Researcher: How does the starting design, a 93-residue minibinder, sit on Aeromonas 5-hydroxyisourate hydrolase?

Target: MTVLTTATLLLAAGVANAADKTDASLLATDPYQLSSHVLDTSMGKGASSVEVKLFKAADDKSETWTLVDTQKTDSNGRIKTFLPREKGNAADKLGKYKLTFATGAYYQAQKKETFYPNVSVEFSISDNTHYHVPITLTQYGYSTYRGN

Starting design: NSDDDEEDENFYKLFRFMRDEMRKLRDEFKDLKKADKALKGFAPEFMKEAKKHLSKDMVEELMMASYHYMRMEYGDKVANILMKHLIEEYLKN

Predicted starting complex, target first:
Amino acid sequence: MTVLTTATLLLAAGVANAADKTDASLLATDPYQLSSHVLDTSMGKGASSVEVKLFKAADDKSETWTLVDTQKTDSNGRIKTFLPREKGNAADKLGKYKLTFATGAYYQAQKKETFYPNVSVEFSISDNTHYHVPITLTQYGYSTYRGN
Amino acid sequence: NSDDDEEDENFYKLFRFMRDEMRKLRDEFKDLKKADKALKGFAPEFMKEAKKHLSKDMVEELMMASYHYMRMEYGDKVANILMKHLIEEYLKN
Repeated sequence: MTVLTTATLLLAAGVANAADKTDASLLATDPYQLSSHVLDTSMGKGASSVEVKLFKAADDKSETWTLVDTQKTDSNGRIKTFLPREKGNAADKLGKYKLTFATGAYYQAQKKETFYPNVSVEFSISDNTHYHVPITLTQYGYSTYRGN
Repeated sequence: NSDDDEEDENFYKLFRFMRDEMRKLRDEFKDLKKADKALKGFAPEFMKEAKKHLSKDMVEELMMASYHYMRMEYGDKVANILMKHLIEEYLKN
């Protein structure tokens, strides 16, 4: 697409560096394969205590989702501890995933309306590198991208 | 861990600084030549402070967060102009 921007190049460079590590090295240095971050752009802060559910599909064509984990964002709006790495299990972590962010409850706790009862982001894990799947959030908009 | 908390605090301070400066410039964004001039003037000090206080990965995250904020608030054209200038500053030593 004509929007292969330098921003895309910047992301690709970060991913390429991480892809060179072995499973054993990653277990020792990066014990969790998936992280997320919820940025409340109106407040300019991490959105704390947002419930986030991680689902895995049975295969890349399945519409059936199995709940893998449920966590809440910390005081900085981050979850650093999805998909703990396990010895000999890297292939089992591959596949199609979905994160569902409880954005409705987040805004309801502040007595604010939102267009989004929740926000879901579907993505694939296709190698042993670290995946960072953040969202940026307002009451009436969101964006997501693959980070580092 | 206190180092991670300090870096996150710096990240949010820089994001809010960017957001607040963009709000002051919003009328300039109605004319793309004015937007380019304003954002060219903004980017150097913003990226200098980002590089000073954040790891490389967090500078990249700040750039992406800023870009997507600008897209949501001011549209693709203005956001692309900001990202162009941020990348130019990022690639400087």

Modeller: Binder helix 1 runs along the target's His37 to Gly46 stretch and reaches Asn76, Arg78 and Lys80. Helix 3 also meets His37 and Arg78, and covers the target's C-terminal segment. All structures and effects here are predicted, and none is measured.

Researcher: What happens when the binder takes the swaps Tyr12Arg, Asp57Leu and Glu60Gln?

Modeller: This candidate is predicted to be harmful, and its placement becomes uncertain. Originally, Tyr12 lies against target Leu39 and Lys45 and hydrogen-bonds to His37 and the Gly46 and Asn76 backbones, while Asp57 and Glu60 meet target Asn148. Arginine may sit poorly beside Lys45, but any of the swaps could be responsible.

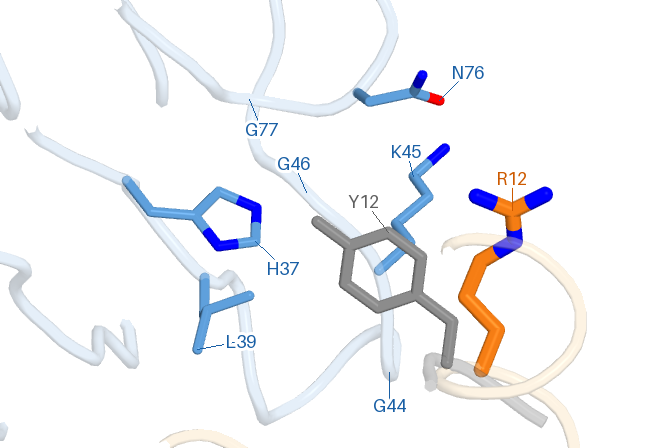
Tyr12Arg near target His37, Leu39 and Lys45, with the old side chain gray, the new one orange and target residues blue. Dashes in these pictures mark polar contacts in a single prediction; some don't hold up in repeat predictions, and the text doesn't count them.

Researcher: And Asp57Glu with Glu60Gln?

Modeller: The pair is predicted to be harmless, with no real gain. Glu57 still rests on target Asn148, and glutamine's amide keeps the hydrogen bond to it, so that bond seems not to need a charge. The starting design remains the current lead.

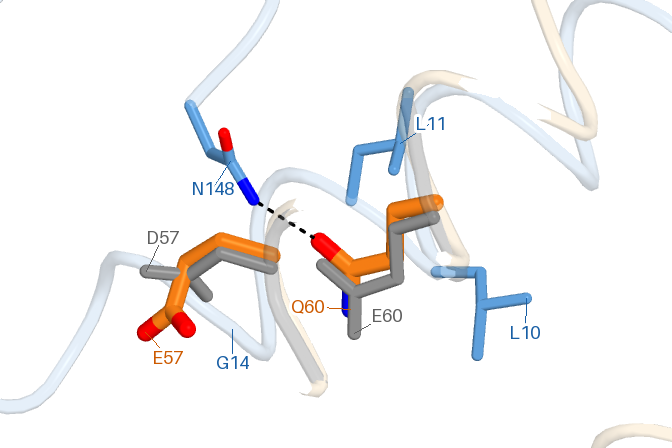
Glu60Gln and Asp57Glu with target Leu10, Leu11 and Asn148.

Researcher: What about Asp5Glu, Tyr12Phe and Arg19Ser?

Modeller: Together they are predicted to be very harmful, leaving no dependable pose. Phenylalanine lacks Tyr12's hydroxyl, serine is probably too short for Arg19's bonds to the target's Thr41 and Ser42 backbones, and glutamate could disturb Asp5's bond to target Asn76. These effects cannot be separated.

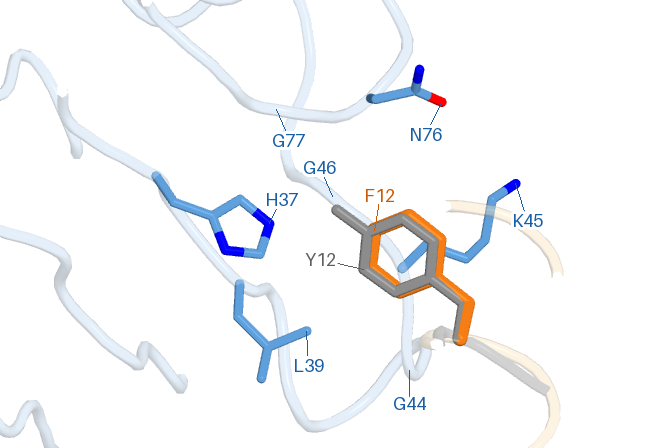
Tyr12Phe laid onto the earlier pose, near target His37, Gly46 and Asn76.

Researcher: Phe15Thr on its own?

Modeller: That swap is predicted to be very harmful. Phe15 covers target Leu39, Thr41 and Gly44, and with threonine the binder finds no reliable position. The patch probably needs a large nonpolar side chain, and threonine is also less comfortable in a helix.

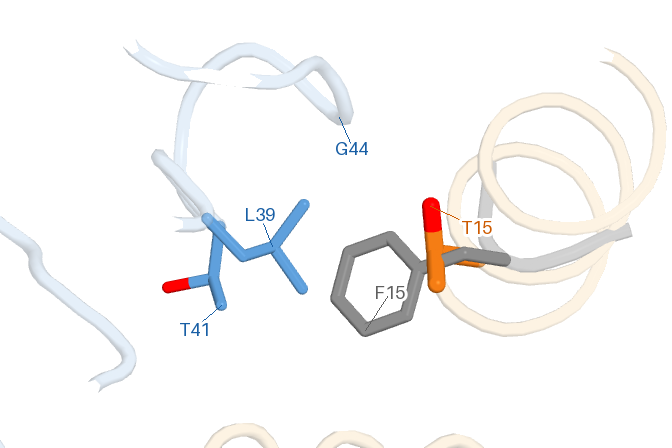
Phe15Thr with target Leu39, Thr41 and Gly44.

Researcher: How does Ile87Leu fare?

Modeller: It is predicted to be harmless. In helix 4, Ile87 has no lasting contact with the target, whereas leucine touches target Ala7. That brings no clear benefit, so the current lead stays.

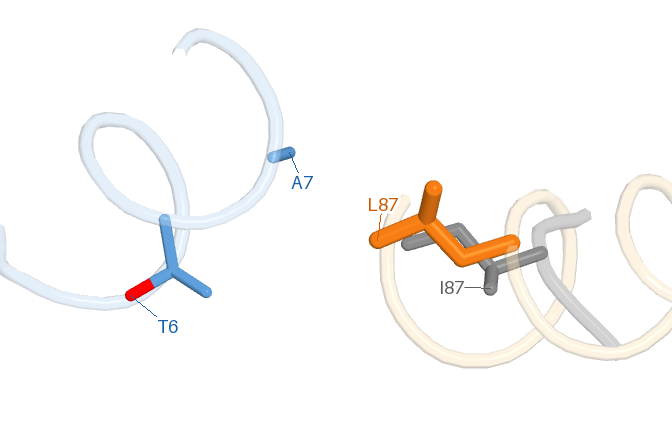
Ile87Leu near target Thr6 and Ala7.

Researcher: And Met58Phe?

Modeller: This is predicted to be helpful, and it becomes the current lead. Both side chains lie against target Arg78, but an aromatic ring offers arginine's flat, charged end a broader face, which may explain the gain. Binder Asn80 also comes to touch target Val3.

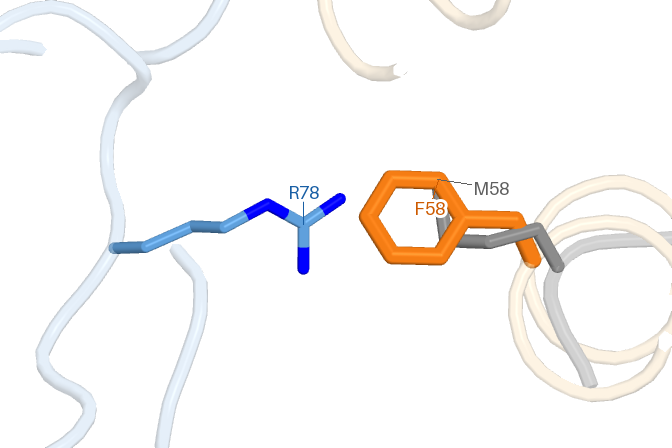
Met58Phe beside target Arg78.

Researcher: What do Phe15Leu, Glu61Pro and Asn80Tyr do?

Modeller: The combination is predicted to be very harmful, with no convincing pose. Leucine offers less surface than Phe15, and tyrosine adds bulk where Asn80 meets target Val3. Proline removes Glu61's salt bridge to target Arg78 and hydrogen bond to His37, and may kink helix 3. The blame could be shared.

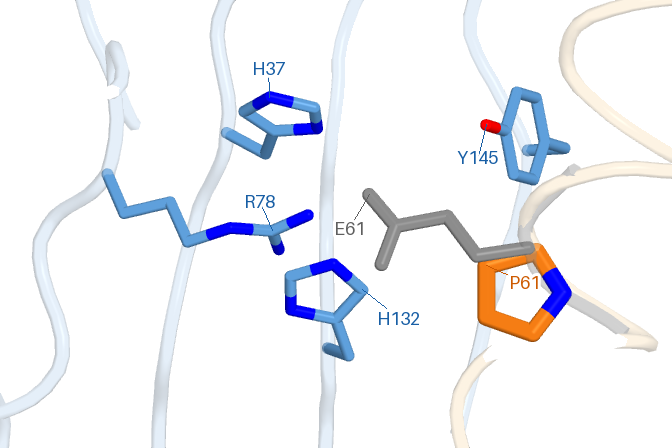
Glu61Pro laid onto the earlier pose, near target His37, Arg78 and His132.

Researcher: Tyr12Asn with Ile87Asp?

Modeller: These are predicted to be helpful, giving a new current lead. Asn12 gives up tyrosine's hydrogen bonds and only touches target Lys45, while Asp87 loses the contact Ile87 has by now made with target Thr6. Binder Phe11 gains target Leu39, Asp57 regains Asn148, and Glu60 leaves Leu10. The contacts do not readily explain the improvement, but Tyr12's network is evidently dispensable here.

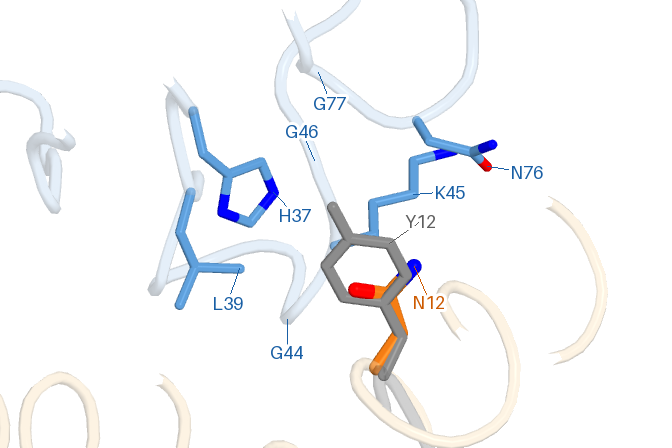
Tyr12Asn with target His37, Leu39, Lys45 and Asn76.

Researcher: How about Asn12Arg, Phe58Glu and Tyr69Ser?

Modeller: They are predicted to be very harmful, and no trustworthy arrangement emerges. Arg12 would bring positive charge near target Lys45, Glu58 removes the ring against target Arg78, and Ser69 shortens a residue that grazes target Thr41. Losing the ring is a plausible cause, though it is not isolated.

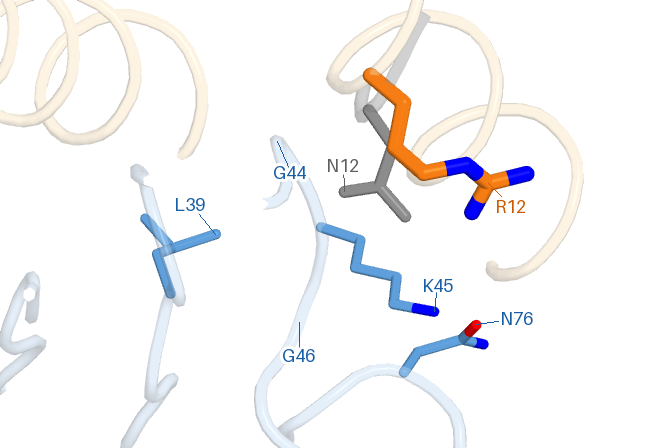
Asn12Arg near target Leu39, Lys45 and Asn76.

Researcher: And Ala65Asp with Ala79Gly?

Modeller: Harmless is the prediction, with essentially no change. Ala65 only brushes the target, whereas aspartate rests on target Leu39 and hydrogen-bonds to Thr136 and Tyr145. Position 79 makes no regular contact either way. Neighbours in helix 3 gain contacts, but binder Phe11 and Asp57 lose theirs, and glycine may weaken helix 4. Gains and losses perhaps cancel, and neither swap is kept.

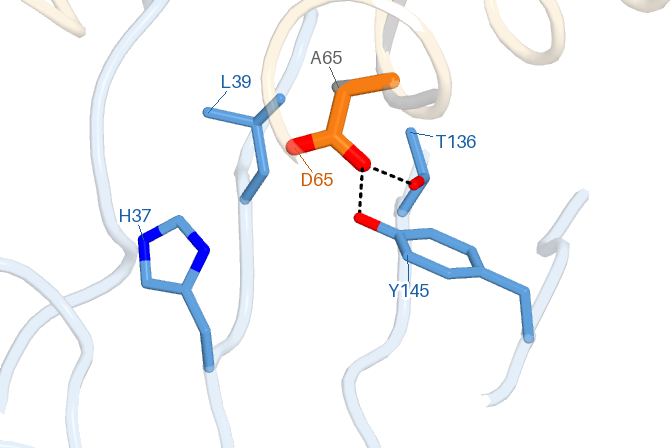
Ala65Asp near target Leu39, Thr136 and Tyr145, with the old binder laid onto the new pose.

Researcher: What comes of Asp57Asn and Glu61Pro?

Modeller: The pair is predicted to be very harmful, leaving the docking unresolved. Asp57 only leans on target Asn148, but Glu61 now engages target His37, Arg78, His132 and Tyr145. Proline, which cannot replace those polar bonds and disrupts helices, is the likelier cause.

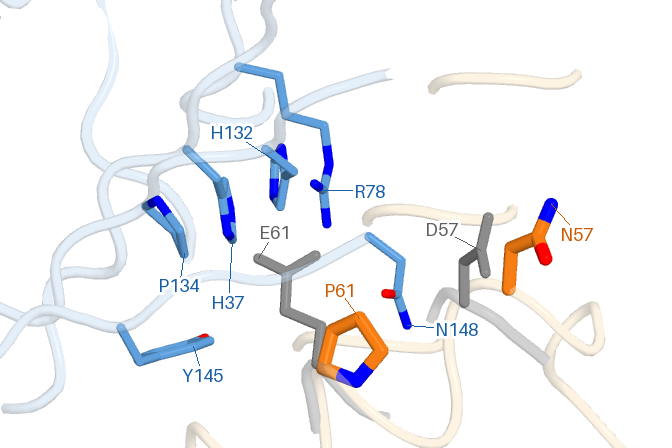
Glu61Pro and Asp57Asn laid onto the earlier pose, near target His37, Arg78, His132 and Asn148.

Researcher: Asn12Tyr together with Met72Arg?

Modeller: This candidate is predicted to be very harmful. Tyr12 recovers its old network, and binder Phe11 loses target Leu39. Met72 lies on target Gly141 and Tyr142; arginine keeps Gly141, drops Tyr142 and hydrogen-bonds to Thr41, Thr136 and Ser143. Burying a charge may cost more than those bonds return, though tyrosine's part is unknown.

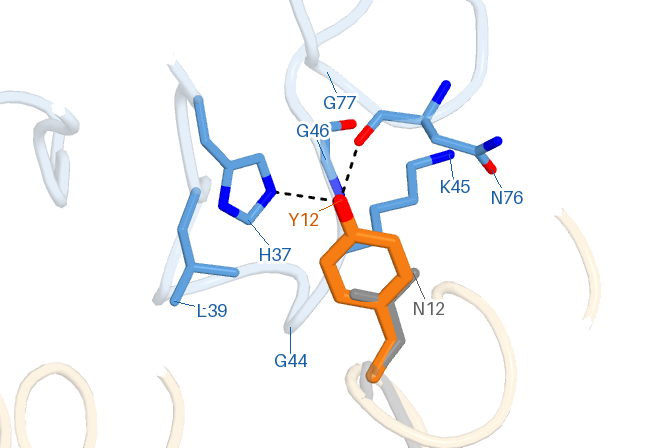
Asn12Tyr near target His37, Leu39 and Lys45, with the old binder laid onto the new pose.

Researcher: Asp87Val alone?

Modeller: It is predicted to be harmful. Neither side chain touches the target consistently, so contacts give no explanation. Aspartate may simply suit an exposed site better, which suggests it contributes to the earlier gain alongside Asn12.

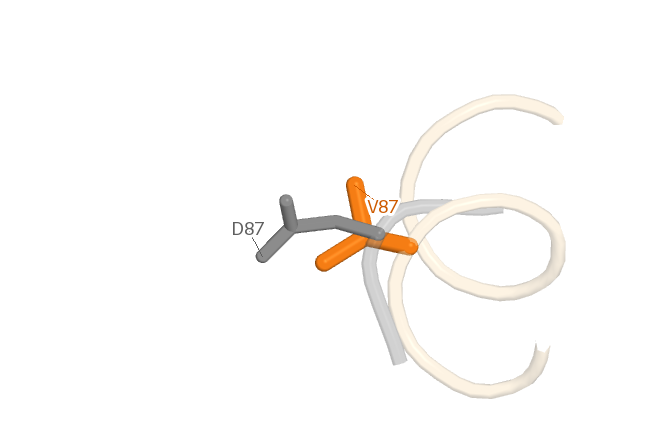
Asp87Val, with no target residue close enough to be drawn.

Researcher: What about Asn12Glu, Met64Lys and Met72Leu?

Modeller: The three are predicted to be very harmful, with no settled pose. Glutamate adds charge beside target Lys45, lysine replaces a nonpolar contact with target Tyr145, and branched leucine may fit Gly141 and Tyr142 less well than flexible methionine. No single swap can be blamed.

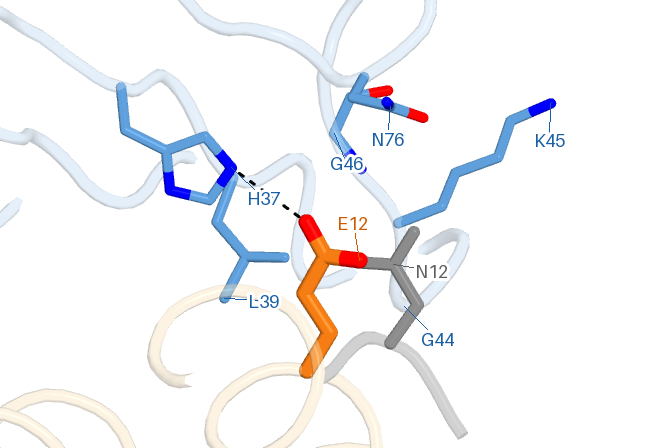
Asn12Glu near target His37, Leu39 and Lys45.

Researcher: And Glu60Arg, Ala65Asp and Asn80Glu?

Modeller: This set is predicted to be helpful and becomes the current lead. Arg60 trades the bond to target Asn148 for contact with Leu10. Asp65 fills in against target Leu39 and Thr136 and hydrogen-bonds to Tyr145, while Glu80 newly skims target Val3 and Thr6. Binder Tyr69, Arg71 and Met72 gain contacts, and Phe11 loses some. Helix 3 may be better seated, but Ala65Asp brings no gain when paired with Ala79Gly, so the credit stays with the set.

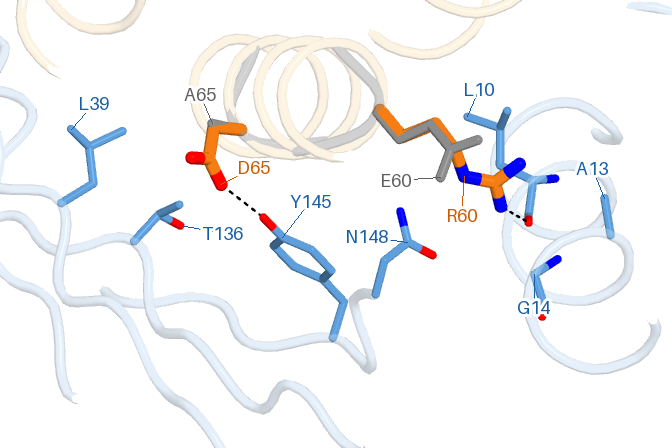
Ala65Asp and Glu60Arg near target Leu10, Leu39, Thr136 and Tyr145, with the old binder laid onto the new pose.

Researcher: How do Phe15Ser, Arg19Tyr and Ile81Lys fare?

Modeller: They are predicted to be very harmful, and the binder's position becomes doubtful. Serine would uncover target Leu39, Thr41 and Gly44, echoing Phe15Thr, and tyrosine is unlikely to reproduce Arg19's bonds to the target backbone. Ile81 has no stable target contact, so lysine might act through the fold.

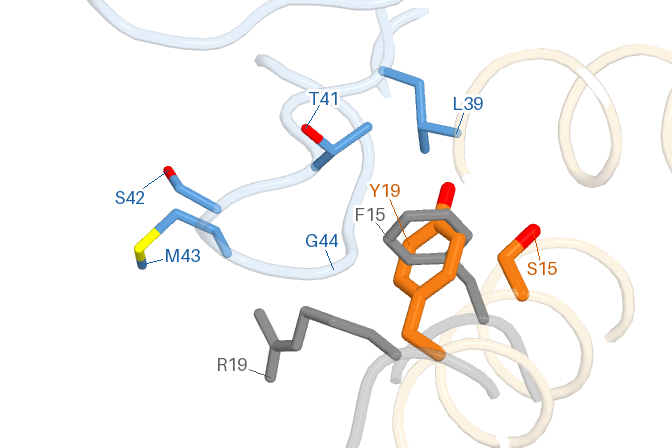
Arg19Tyr and Phe15Ser with target Leu39, Thr41, Ser42 and Gly44.

Researcher: Which design is best overall?

Modeller: The one carrying Tyr12Asn, Met58Phe, Glu60Arg, Ala65Asp, Asn80Glu and Ile87Asp. It is predicted to be far better than the start, with a confidently modelled interface.

Final design: NSDDDEEDENFNKLFRFMRDEMRKLRDEFKDLKKADKALKGFAPEFMKEAKKHLSKDFVRELMMDSYHYMRMEYGDKVAEILMKHLDEEYLKN

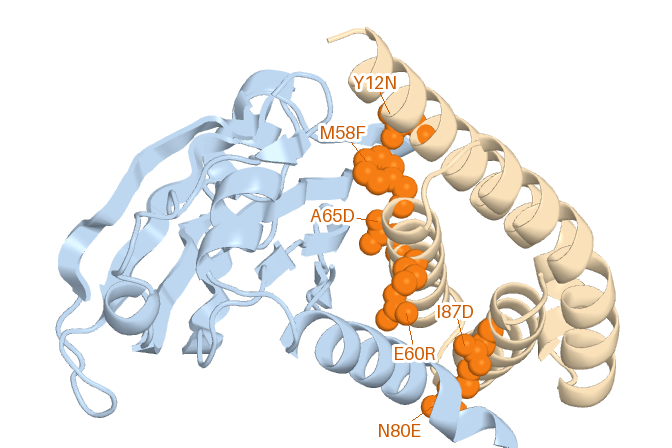
The final complex, target pale blue and binder pale orange, with side chains that differ from the start as orange spheres.

Researcher: What does this target want from a binder?

Modeller: The predictions favor aromatic rings at binder position 15, over target Leu39, Thr41 and Gly44, and at 58, against target Arg78. Single swaps support both. They also favor aspartate over valine at 87, for unclear reasons.

Evidence from combined swaps is less certain. It favors Glu61 facing target His37 and Arg78, Arg19 reaching the target's Thr41 and Ser42 backbones, and methionines at 64 and 72 against target Tyr145 and Tyr142. Small, neutral Asn12 is accommodated, as are Arg60, Asp65 and Glu80 together. Binder Asp4, Asp5 and Asp8 keep their polar links to target Lys80, Asn76 and Arg78, though none is tested alone.

The predictions argue against shrinking Phe15 and, more tentatively, against proline at 61 or charge at 12, 64 and 72. Extra hydrogen bonds alone do not guarantee stronger predicted binding.